The target was the ferredoxin subunit of a bacterial 3-phenylpropionate dioxygenase: MRLCHIDQLPDGASRGFDPHQVGQDTVLVVRQGRRLFAYRDACPHHDTPMAWRKDAYLDGTGQHIVCAAHGAQFDIATGLCTLGPCLGESLTPVPLLIHNNGEVHLAPQHPLETPT

The starting design was an 88-residue minibinder: QPPLSPETEAQLQEVVDYLKNDVLQVYFNVEFAGRRVLNIDGEKDDDGGITYRGEFYRDAVKVSAEEAEVSGEELLRLLRRVFRRELQ

Predicted complex (target, then binder):
């Protein structure tokens, strides 16, 4: 399932996607250089959307993913909660495919975990 | 060390197959006991090789990284070895 072209996600930016058209973003993507990191748009404890406004998933420094509900901070590269009420919890990774033409897709299935 | 499950073996082969085709990069991470995370990507090189990068984290602190240029079969063997070591 296609999400975007890589040029639509600038270095250091984040974006939310609703690929199954459920009425709210279900996938968040963060770009750092040529790497993309994607997670379910759901805080681990309460399954709540992470962003306080469209595409606003990062703190002011751009160094952490932040849940708007309670200010929990997550490491971008690992999804691990490093500060706040979700310590010891993690965001659910979403695997990506990046094609030669710059198209970014969801992988059909997470390579190392059973789909839920 | 128990062997990897058939489902995990199939997923490892799928990652290798993506990198052999038109996919430039596959990214995934795996959480494992004690808040360890393994971030893996594989990137197809212009000369037909695959650049593997594995980064290992404990509590969001990177504790090691490795990088190798391998063939598709070498990548599959490497991933099996890494997963048996780190994830089981």
């Amino acid at each position: 399932m296609r999400l975007c072209h890589i040029d639509q996600l600038p270095d250091g930016a984040s974006r939310g996607f609703d690929p199954h058209q459920v009425g709210q973003d279900t996938v968040l993507v963060v770009r750092q250089g040529r790497r993309l990191f994607a997670y379910r748009d759901a805080c681990p404890h309460h399954d709540t959307p992470m962003a306080w406004r469209k595409d606003a998933y990062l703190d002011g420094t751009g160094q952490h993913i932040v849940c708007a509900a309670h200010g929990a901070q997550f490491d971008i590269a690992t999804g691990l909660c490093t500060l706040g009420p979700c310590l010891g919890e993690s965001l659910t990774p979403v695997p990506l495919l990046i094609h030669n033409n710059g198209e970014v897709h969801l992988a059909p299935q997470h390579p190392l975990e059973t789909p839920t | 060390q128990p062997p990897l499950s058939p489902e995990t073996e199939a997923q490892l082969q799928e990652v290798v197959d993506y990198l052999k085709n038109d996919v430039l990069q596959v990214y995934f991470n795996v959480e494992f006991a004690g808040r360890r995370v393994l971030n893996i990507d594989g990137e197809k090189d212009d000369d037909g090789g695959i650049t593997y990068r594995g980064e290992f984290y404990r509590d969001a602190v990177k504790v090691s990284a490795e990088e190798a240029e391998v063939s598709g079969e070498e990548l599959l063997r490497l991933l099996r070895r890494v997963f048996r070591r780190e994830l089981q």

The site on the target included a strand running from Leu96 to His99, the nonpolar stretch Pro93, Val94 and Pro95 just before it, a patch around Ala77, Thr78 and Leu80, and the positively charged pair Arg34 and Arg35. All structures and binding effects described here were inferred by computation, not observed in experiments. Each candidate was made from the baseline, the best design so far, and compared with it. The first baseline was the starting design, which could not be placed reliably on the target.

## Candidate 1

Asn39Asp + Leu87Arg put a negative charge in the binder's second strand and a positive charge near its C terminus. Neither original residue had assignable contacts. The candidate underperformed in silico. It too lacked a dependable position on the target, so no contacts could explain the decline.

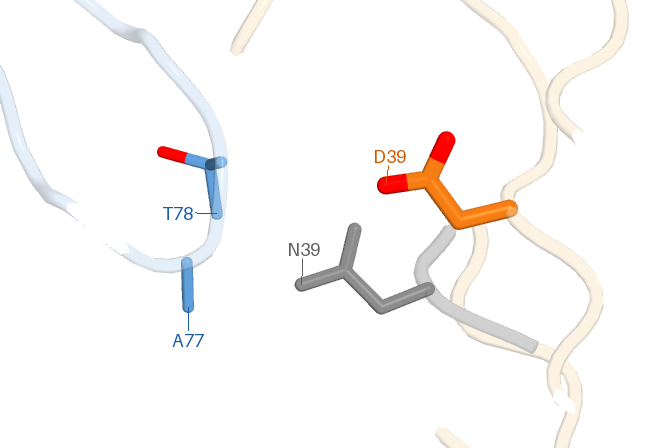
Asn39Asp is shown with the old side chain in gray, the new one in orange, and target Ala77 and Thr78 in blue. The close-ups each come from a single predicted structure, whose polar contacts are dashed; some don't hold up in repeat predictions, and the text doesn't count them.

## Candidate 2

Tyr27Glu + Glu31His + Leu87Arg combined the same terminal mutation with two in the first strand, again at positions without assignable contacts. This design was predicted to bind far better and became the baseline.

Glu27 packed against target Arg35, formed a salt bridge with it, and paired backbone to backbone with target Leu96. His31 hydrogen-bonded to the backbone of target Thr78 and rested on Pro93. Arg87 made no lasting contact, which suggested that the strand mutations mattered most, though neither was tested alone.

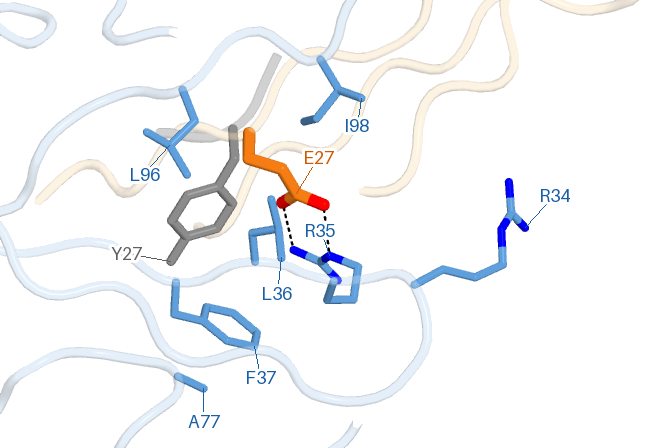
Tyr27Glu is shown with target Arg34, Arg35, Leu36, Leu96 and Ile98.

## Candidate 3

Arg35Lys + Arg87Ile altered two loop residues. The binder's Arg35 had hydrogen-bonded to the backbone of target Cys81, while Arg87 had no regular partner. The pair underperformed by a wide margin in silico. Lys35 only grazed target Leu80 and Gly88, and Ile87 lay against target Pro115. Lysine may have been unable to reproduce the bonding geometry of arginine's broad guanidinium group, but the two effects were not separated.

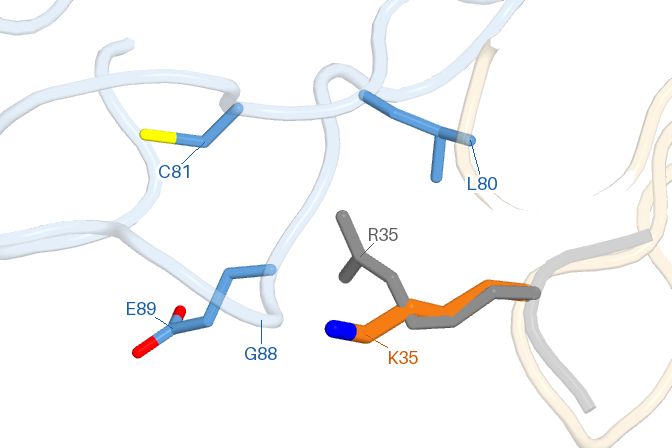
Binder Arg35Lys is shown with target Leu80, Cys81, Gly88 and Glu89.

## Candidate 4

Asp41Asn neutralized a second-strand residue that had packed against target Arg35. Predicted binding was far worse. Asn41 scarcely reached that arginine, although binder Asn39 gained a hydrogen bond to it. Binder Asp22 lost its hydrogen bond to target His99, and binder Arg53 no longer sat close to target Arg34. Because aspartate and asparagine are nearly the same size, the likely cause was the loss of negative charge beside a basic patch.

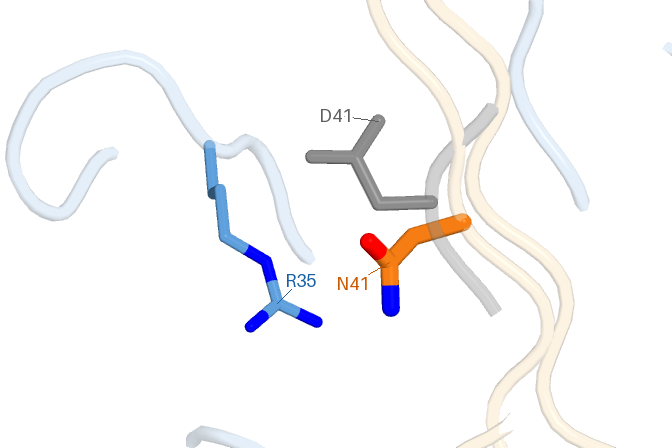
Asp41Asn is shown with target Arg35.

## Candidate 5

Thr8Tyr placed an aromatic ring in the first helix, where threonine had made no sustained target contact. The candidate performed about the same in silico and was not kept. Binder Tyr8 and Phe83 now leaned on target Pro115, binder Val15 met target Pro111, and binder His31 gained a backbone hydrogen bond to target Thr114. All these contacts involved the target's C-terminal tail, which may have been too mobile to reward them.

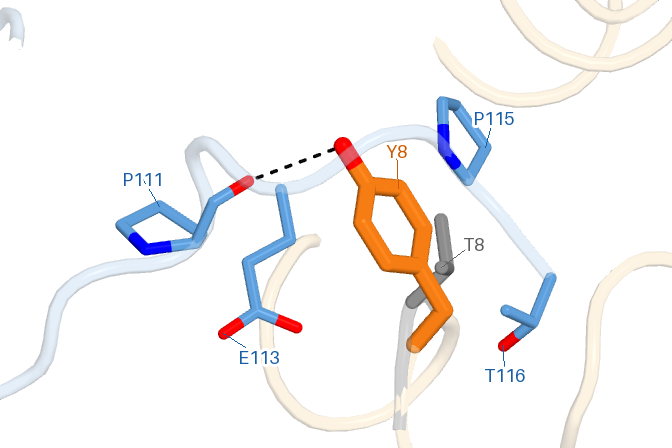
Thr8Tyr is shown with target Pro111, Glu113, Pro115 and Thr116.

## Candidate 6

Tyr18Ala + His31Thr + Glu55Asp shortened three side chains. Tyr18 had covered target Leu97 and Pro108, His31 had engaged target Thr78 and Pro93, and Glu55 had formed a salt bridge with target Arg35. The design was predicted to bind far worse and no longer had a well-defined placement. Lost ring packing and a shorter acidic reach were both plausible causes.

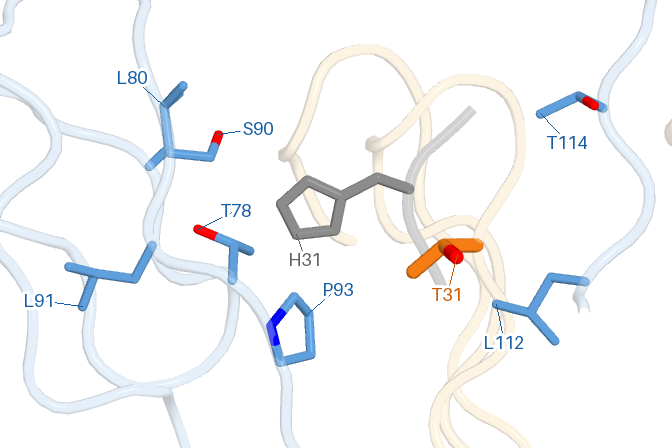
His31Thr is shown with target Thr78, Leu80, Ser90 and Pro93.

## Candidate 7

Glu55Trp exchanged the third-strand salt-bridge partner of target Arg35 for a large aromatic residue. In silico, it underperformed severely, and no reliable complex emerged. Tryptophan can stack against arginine, but here it apparently could not stand in for the charge pair, or was too bulky to fit.

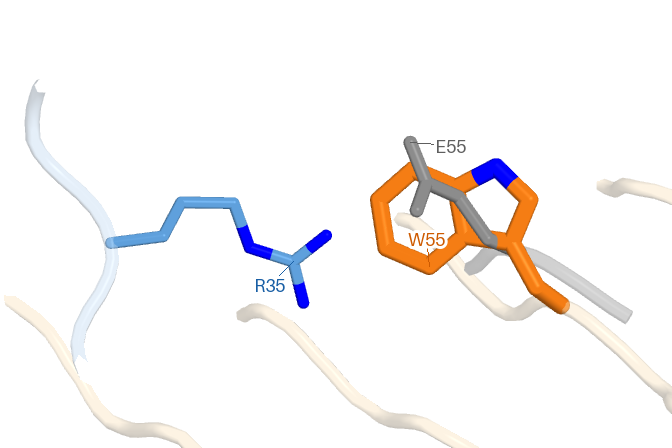
Glu55Trp is shown with target Arg35.

## Candidate 8

Asp22Leu + Arg35Ser changed two binder loops. Asp22 had hydrogen-bonded to target His99 and, through backbone groups, to Asn100, while binder Arg35 had bonded to the backbone of target Cys81. Binding was predicted to be much worse, with the binder's position uncertain. Leucine has no hydrogen-bonding side chain and serine lacks arginine's reach, so either loop may have lost its hold.

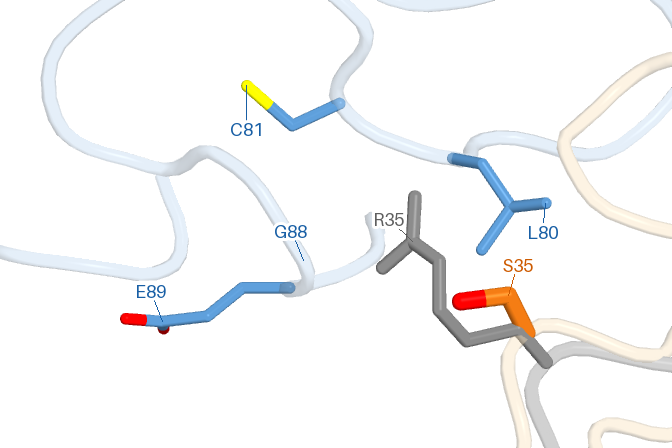
Binder Arg35Ser is shown with target Leu80, Cys81, Gly88 and Glu89.

## Candidate 9

Leu24His + Val26Glu + Asn39Ser altered the first two strands. Leu24 had paired with the backbone of target Ile98 and touched Asn100, Val26 had packed against target Leu97, and Asn39 had hydrogen-bonded to the backbone of target Ala77. The candidate greatly underperformed in silico and could not be positioned with confidence. A charge against nonpolar Leu97 was one likely penalty, though the other mutations could have contributed.

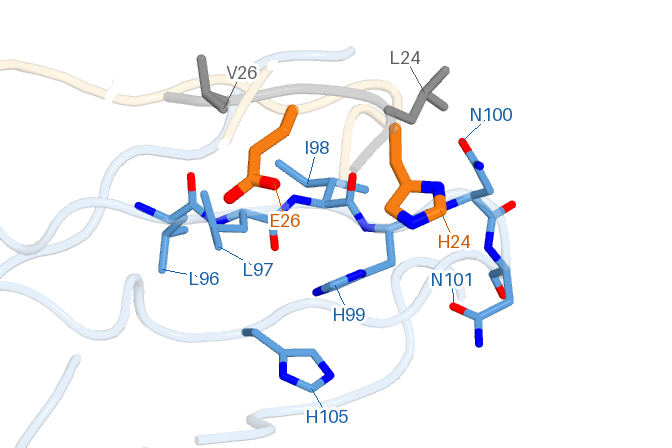
Leu24His + Val26Glu is overlaid on the baseline's pose, with target Leu97, Ile98, His99 and Asn100.

## Candidate 10

Arg35Tyr + Tyr57Trp replaced the binder arginine that had bonded to target Cys81 and enlarged a third-strand ring that had rested on target Ala77 and Thr78. The result was predicted to bind far worse. No trustworthy arrangement remained to inspect, but a lost hydrogen bond or crowding by the larger ring could have been responsible.

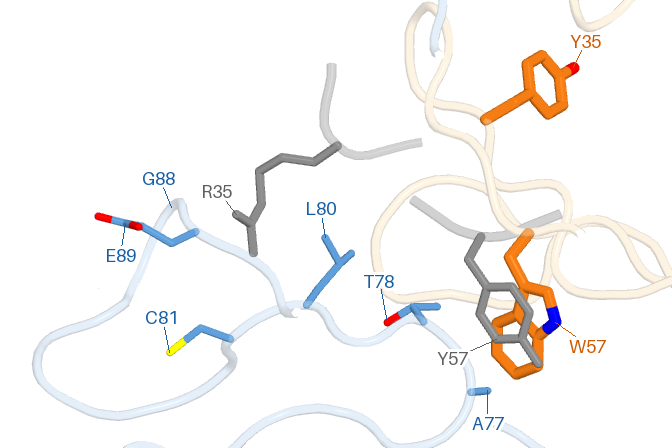
Binder Arg35Tyr + Tyr57Trp is overlaid on the baseline's pose, with target Ala77, Thr78, Leu80 and Cys81.

## Candidate 11

Gln11Lys + Ala33Leu modified the first helix and first strand. Gln11 had hydrogen-bonded to the backbone of target Pro111 and touched Leu112, whereas Ala33 had no consistent target contact. This candidate underperformed heavily in silico, leaving no clear binding mode. Lysine may have substituted poorly for the amide, or leucine may have disturbed the binder's own packing. The contacts did not settle the question.

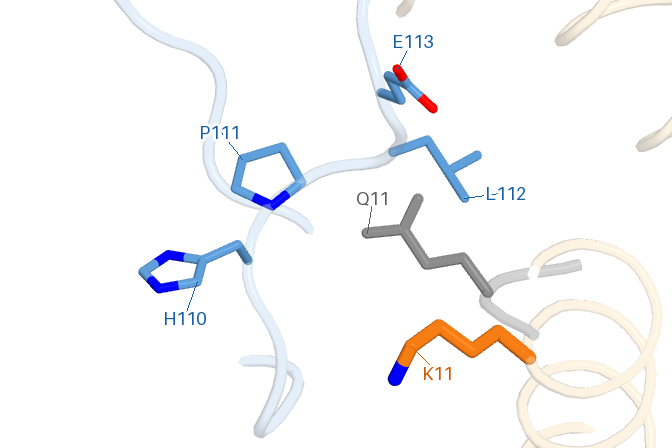
Gln11Lys is overlaid on the baseline's pose, with target His110, Pro111, Leu112 and Glu113.

## Candidate 12

Glu14Asp + Leu24Glu shortened a helix residue that had brushed target Pro108 and Gln109, and charged the strand residue that had met target Ile98 and Asn100. The design outperformed the baseline in silico, and both mutations were carried forward.

Asp14 made no persistent contact, while Glu24 kept the backbone pairing with target Ile98 and the packing against Asn100. These contacts did not explain the gain, although glutamate may have suited a polar neighborhood better than leucine.

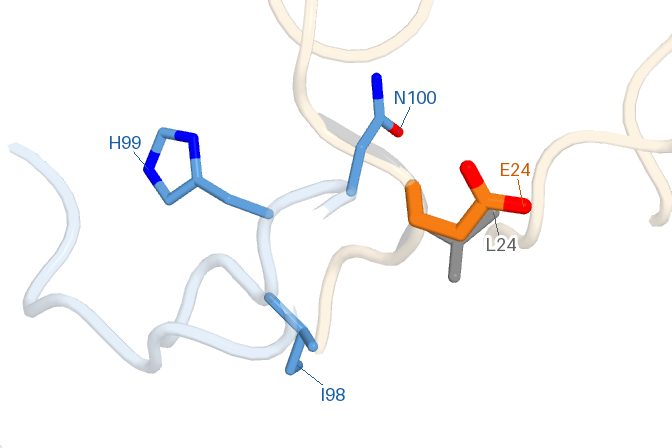
Leu24Glu is shown with target Ile98, His99 and Asn100.

## Candidate 13

His31Arg + Ile40Lys + Asp41Ser made the binder's sheet more positive. His31 had hydrogen-bonded to target Thr78 and Ser90 and packed against Pro93. Ile40 had lightly touched target Arg35, with which Asp41 now formed a salt bridge. Far worse binding was predicted, with no settled orientation. Removing an acid and adding a lysine near that arginine probably hurt, in keeping with candidate 4, though the loss of histidine may also have mattered.

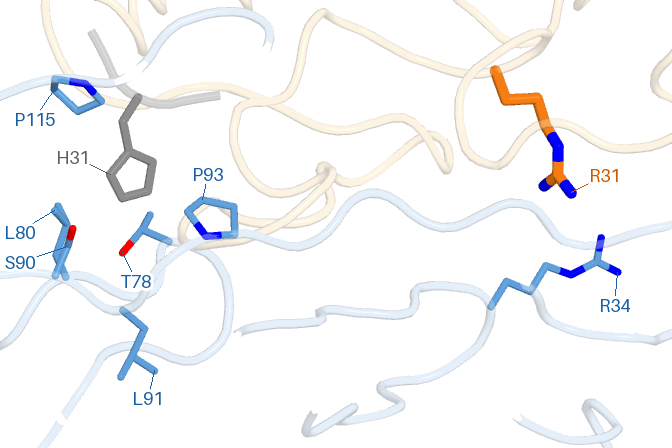
His31Arg is shown with target Thr78, Leu80, Ser90 and Pro93.

## Candidate 14

Glu27Ser + Asp59Arg replaced two acids. Glu27 had packed and formed a salt bridge with target Arg35 while pairing with the backbone of Leu96, and Asp59, in a loop, had skimmed target Leu80. The candidate was predicted to bind worse.

Ser27 kept the backbone pairing and hydrogen-bonded to the backbone of target Leu36, but lost the arginine contacts. Arg59 still only skimmed Leu80. The new bond probably did not repay those losses, although the charge reversal at position 59 could have shared the cost.

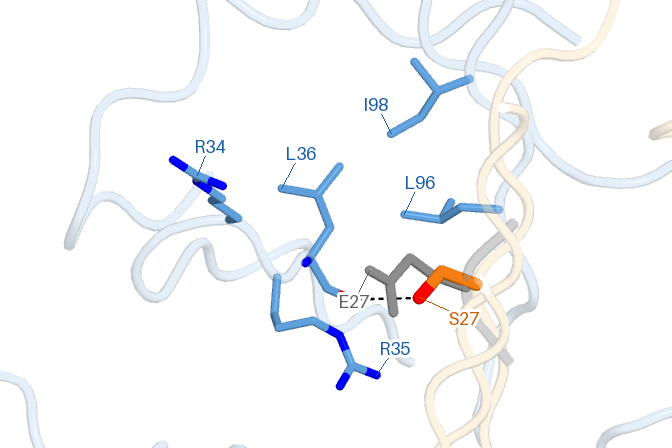
Glu27Ser is shown with target Arg34, Arg35, Leu36, Leu96 and Ile98.

## Candidate 15

Asn29Pro replaced a first-strand residue that had hydrogen-bonded to target Tyr39 and the backbone of Ala77, and had touched Thr78 and Pro93. It far outperformed the baseline in silico and took its place.

Pro29 nestled against target Pro93, Val94 and Pro95. Binder Tyr18 gained contact with target Ala107, Glu27 bonded to the backbone of target Leu36, and binder Arg35 replaced Val37 against target Leu80. Proline often disrupts strands because it lacks a backbone NH. Here its ring apparently matched a nonpolar surface, and its rigidity may have held the strand in a suitable shape.

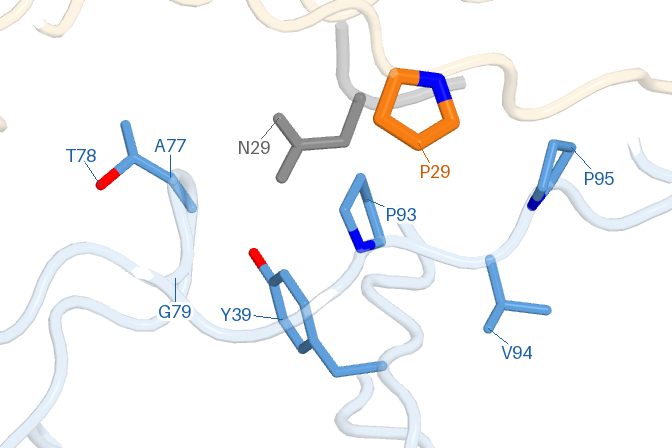
Asn29Pro is shown with target Tyr39, Ala77, Thr78, Pro93, Val94 and Pro95.

## Candidate 16

Asn39Ser + Arg53Ser trimmed two strand residues. Asn39 had bonded to the backbone of target Ala77, and Arg53 had packed against the like-charged target Arg34. The design was predicted to bind far worse and had no convincing placement. Any relief of repulsion was apparently outweighed, perhaps by lost packing or a lost hydrogen bond. Asn39Ser had also appeared in candidate 9, but was never tested alone.

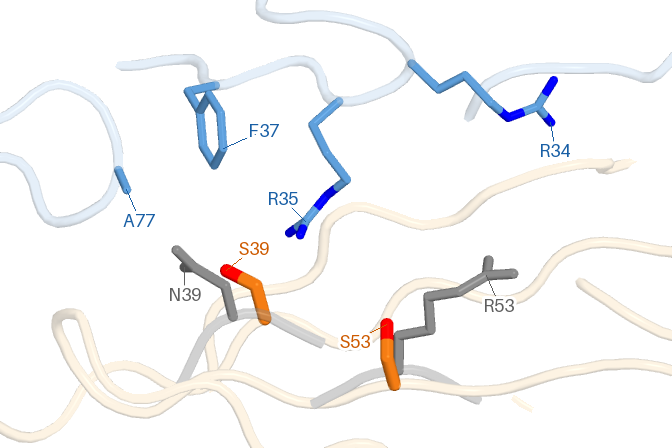
Asn39Ser + Arg53Ser is shown with target Arg34, Arg35, Phe37 and Ala77.

## What the target wants from a binder

The best design was candidate 15: QPPLSPETEAQLQDVVDYLKNDVEQVEFPVHFAGRRVLNIDGEKDDDGGITYRGEFYRDAVKVSAEEAEVSGEELLRLLRRVFRRERQ

It carried Glu14Asp + Leu24Glu + Tyr27Glu + Asn29Pro + Glu31His + Leu87Arg, had a confidently modelled interface, and was predicted to bind far better than the starting design.

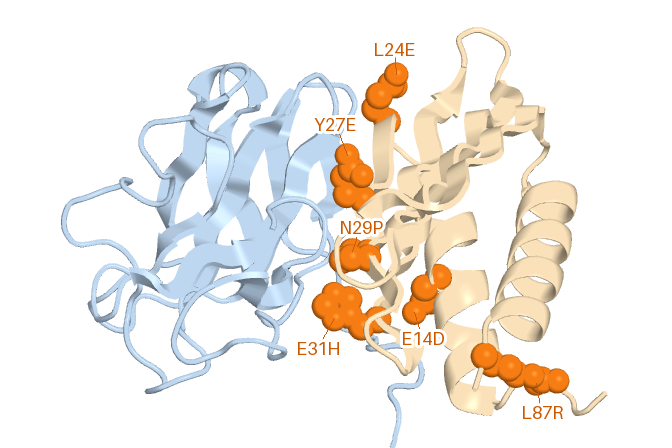
The whole final complex is shown with the target in pale blue, the binder in pale orange, and side chains that differ from the start as orange spheres.

The predictions favored a binder whose residues 22 to 27 paired backbone to backbone with target Leu96, Ile98 and Asn100. Alongside this pairing, binder Tyr18, Val23 and Val26 supplied nonpolar cover for target Leu97, and Asp22 offered a hydrogen bond to target His99. Binder Phe28 and Pro29 met the target's proline-rich stretch, with proline at 29 the only gain traced to a single mutation.

Opposite target Arg34 and Arg35, the predictions favored acids. Single mutations supported binder Asp41 and Glu55, combined mutations supported Glu27, and Glu43 formed a salt bridge in the final model. Around target Ala77, Thr78 and Leu80, the favored binder kept hydrogen-bonding His31 and Asn39, aromatic Tyr57 and the long Arg35, although these were only varied in combination.

The predictions argued against neutralizing the acids facing the arginines and, less directly, against shrinking the interface rings or placing a charge against target Leu97. Extra packing on the target's tail brought no predicted benefit.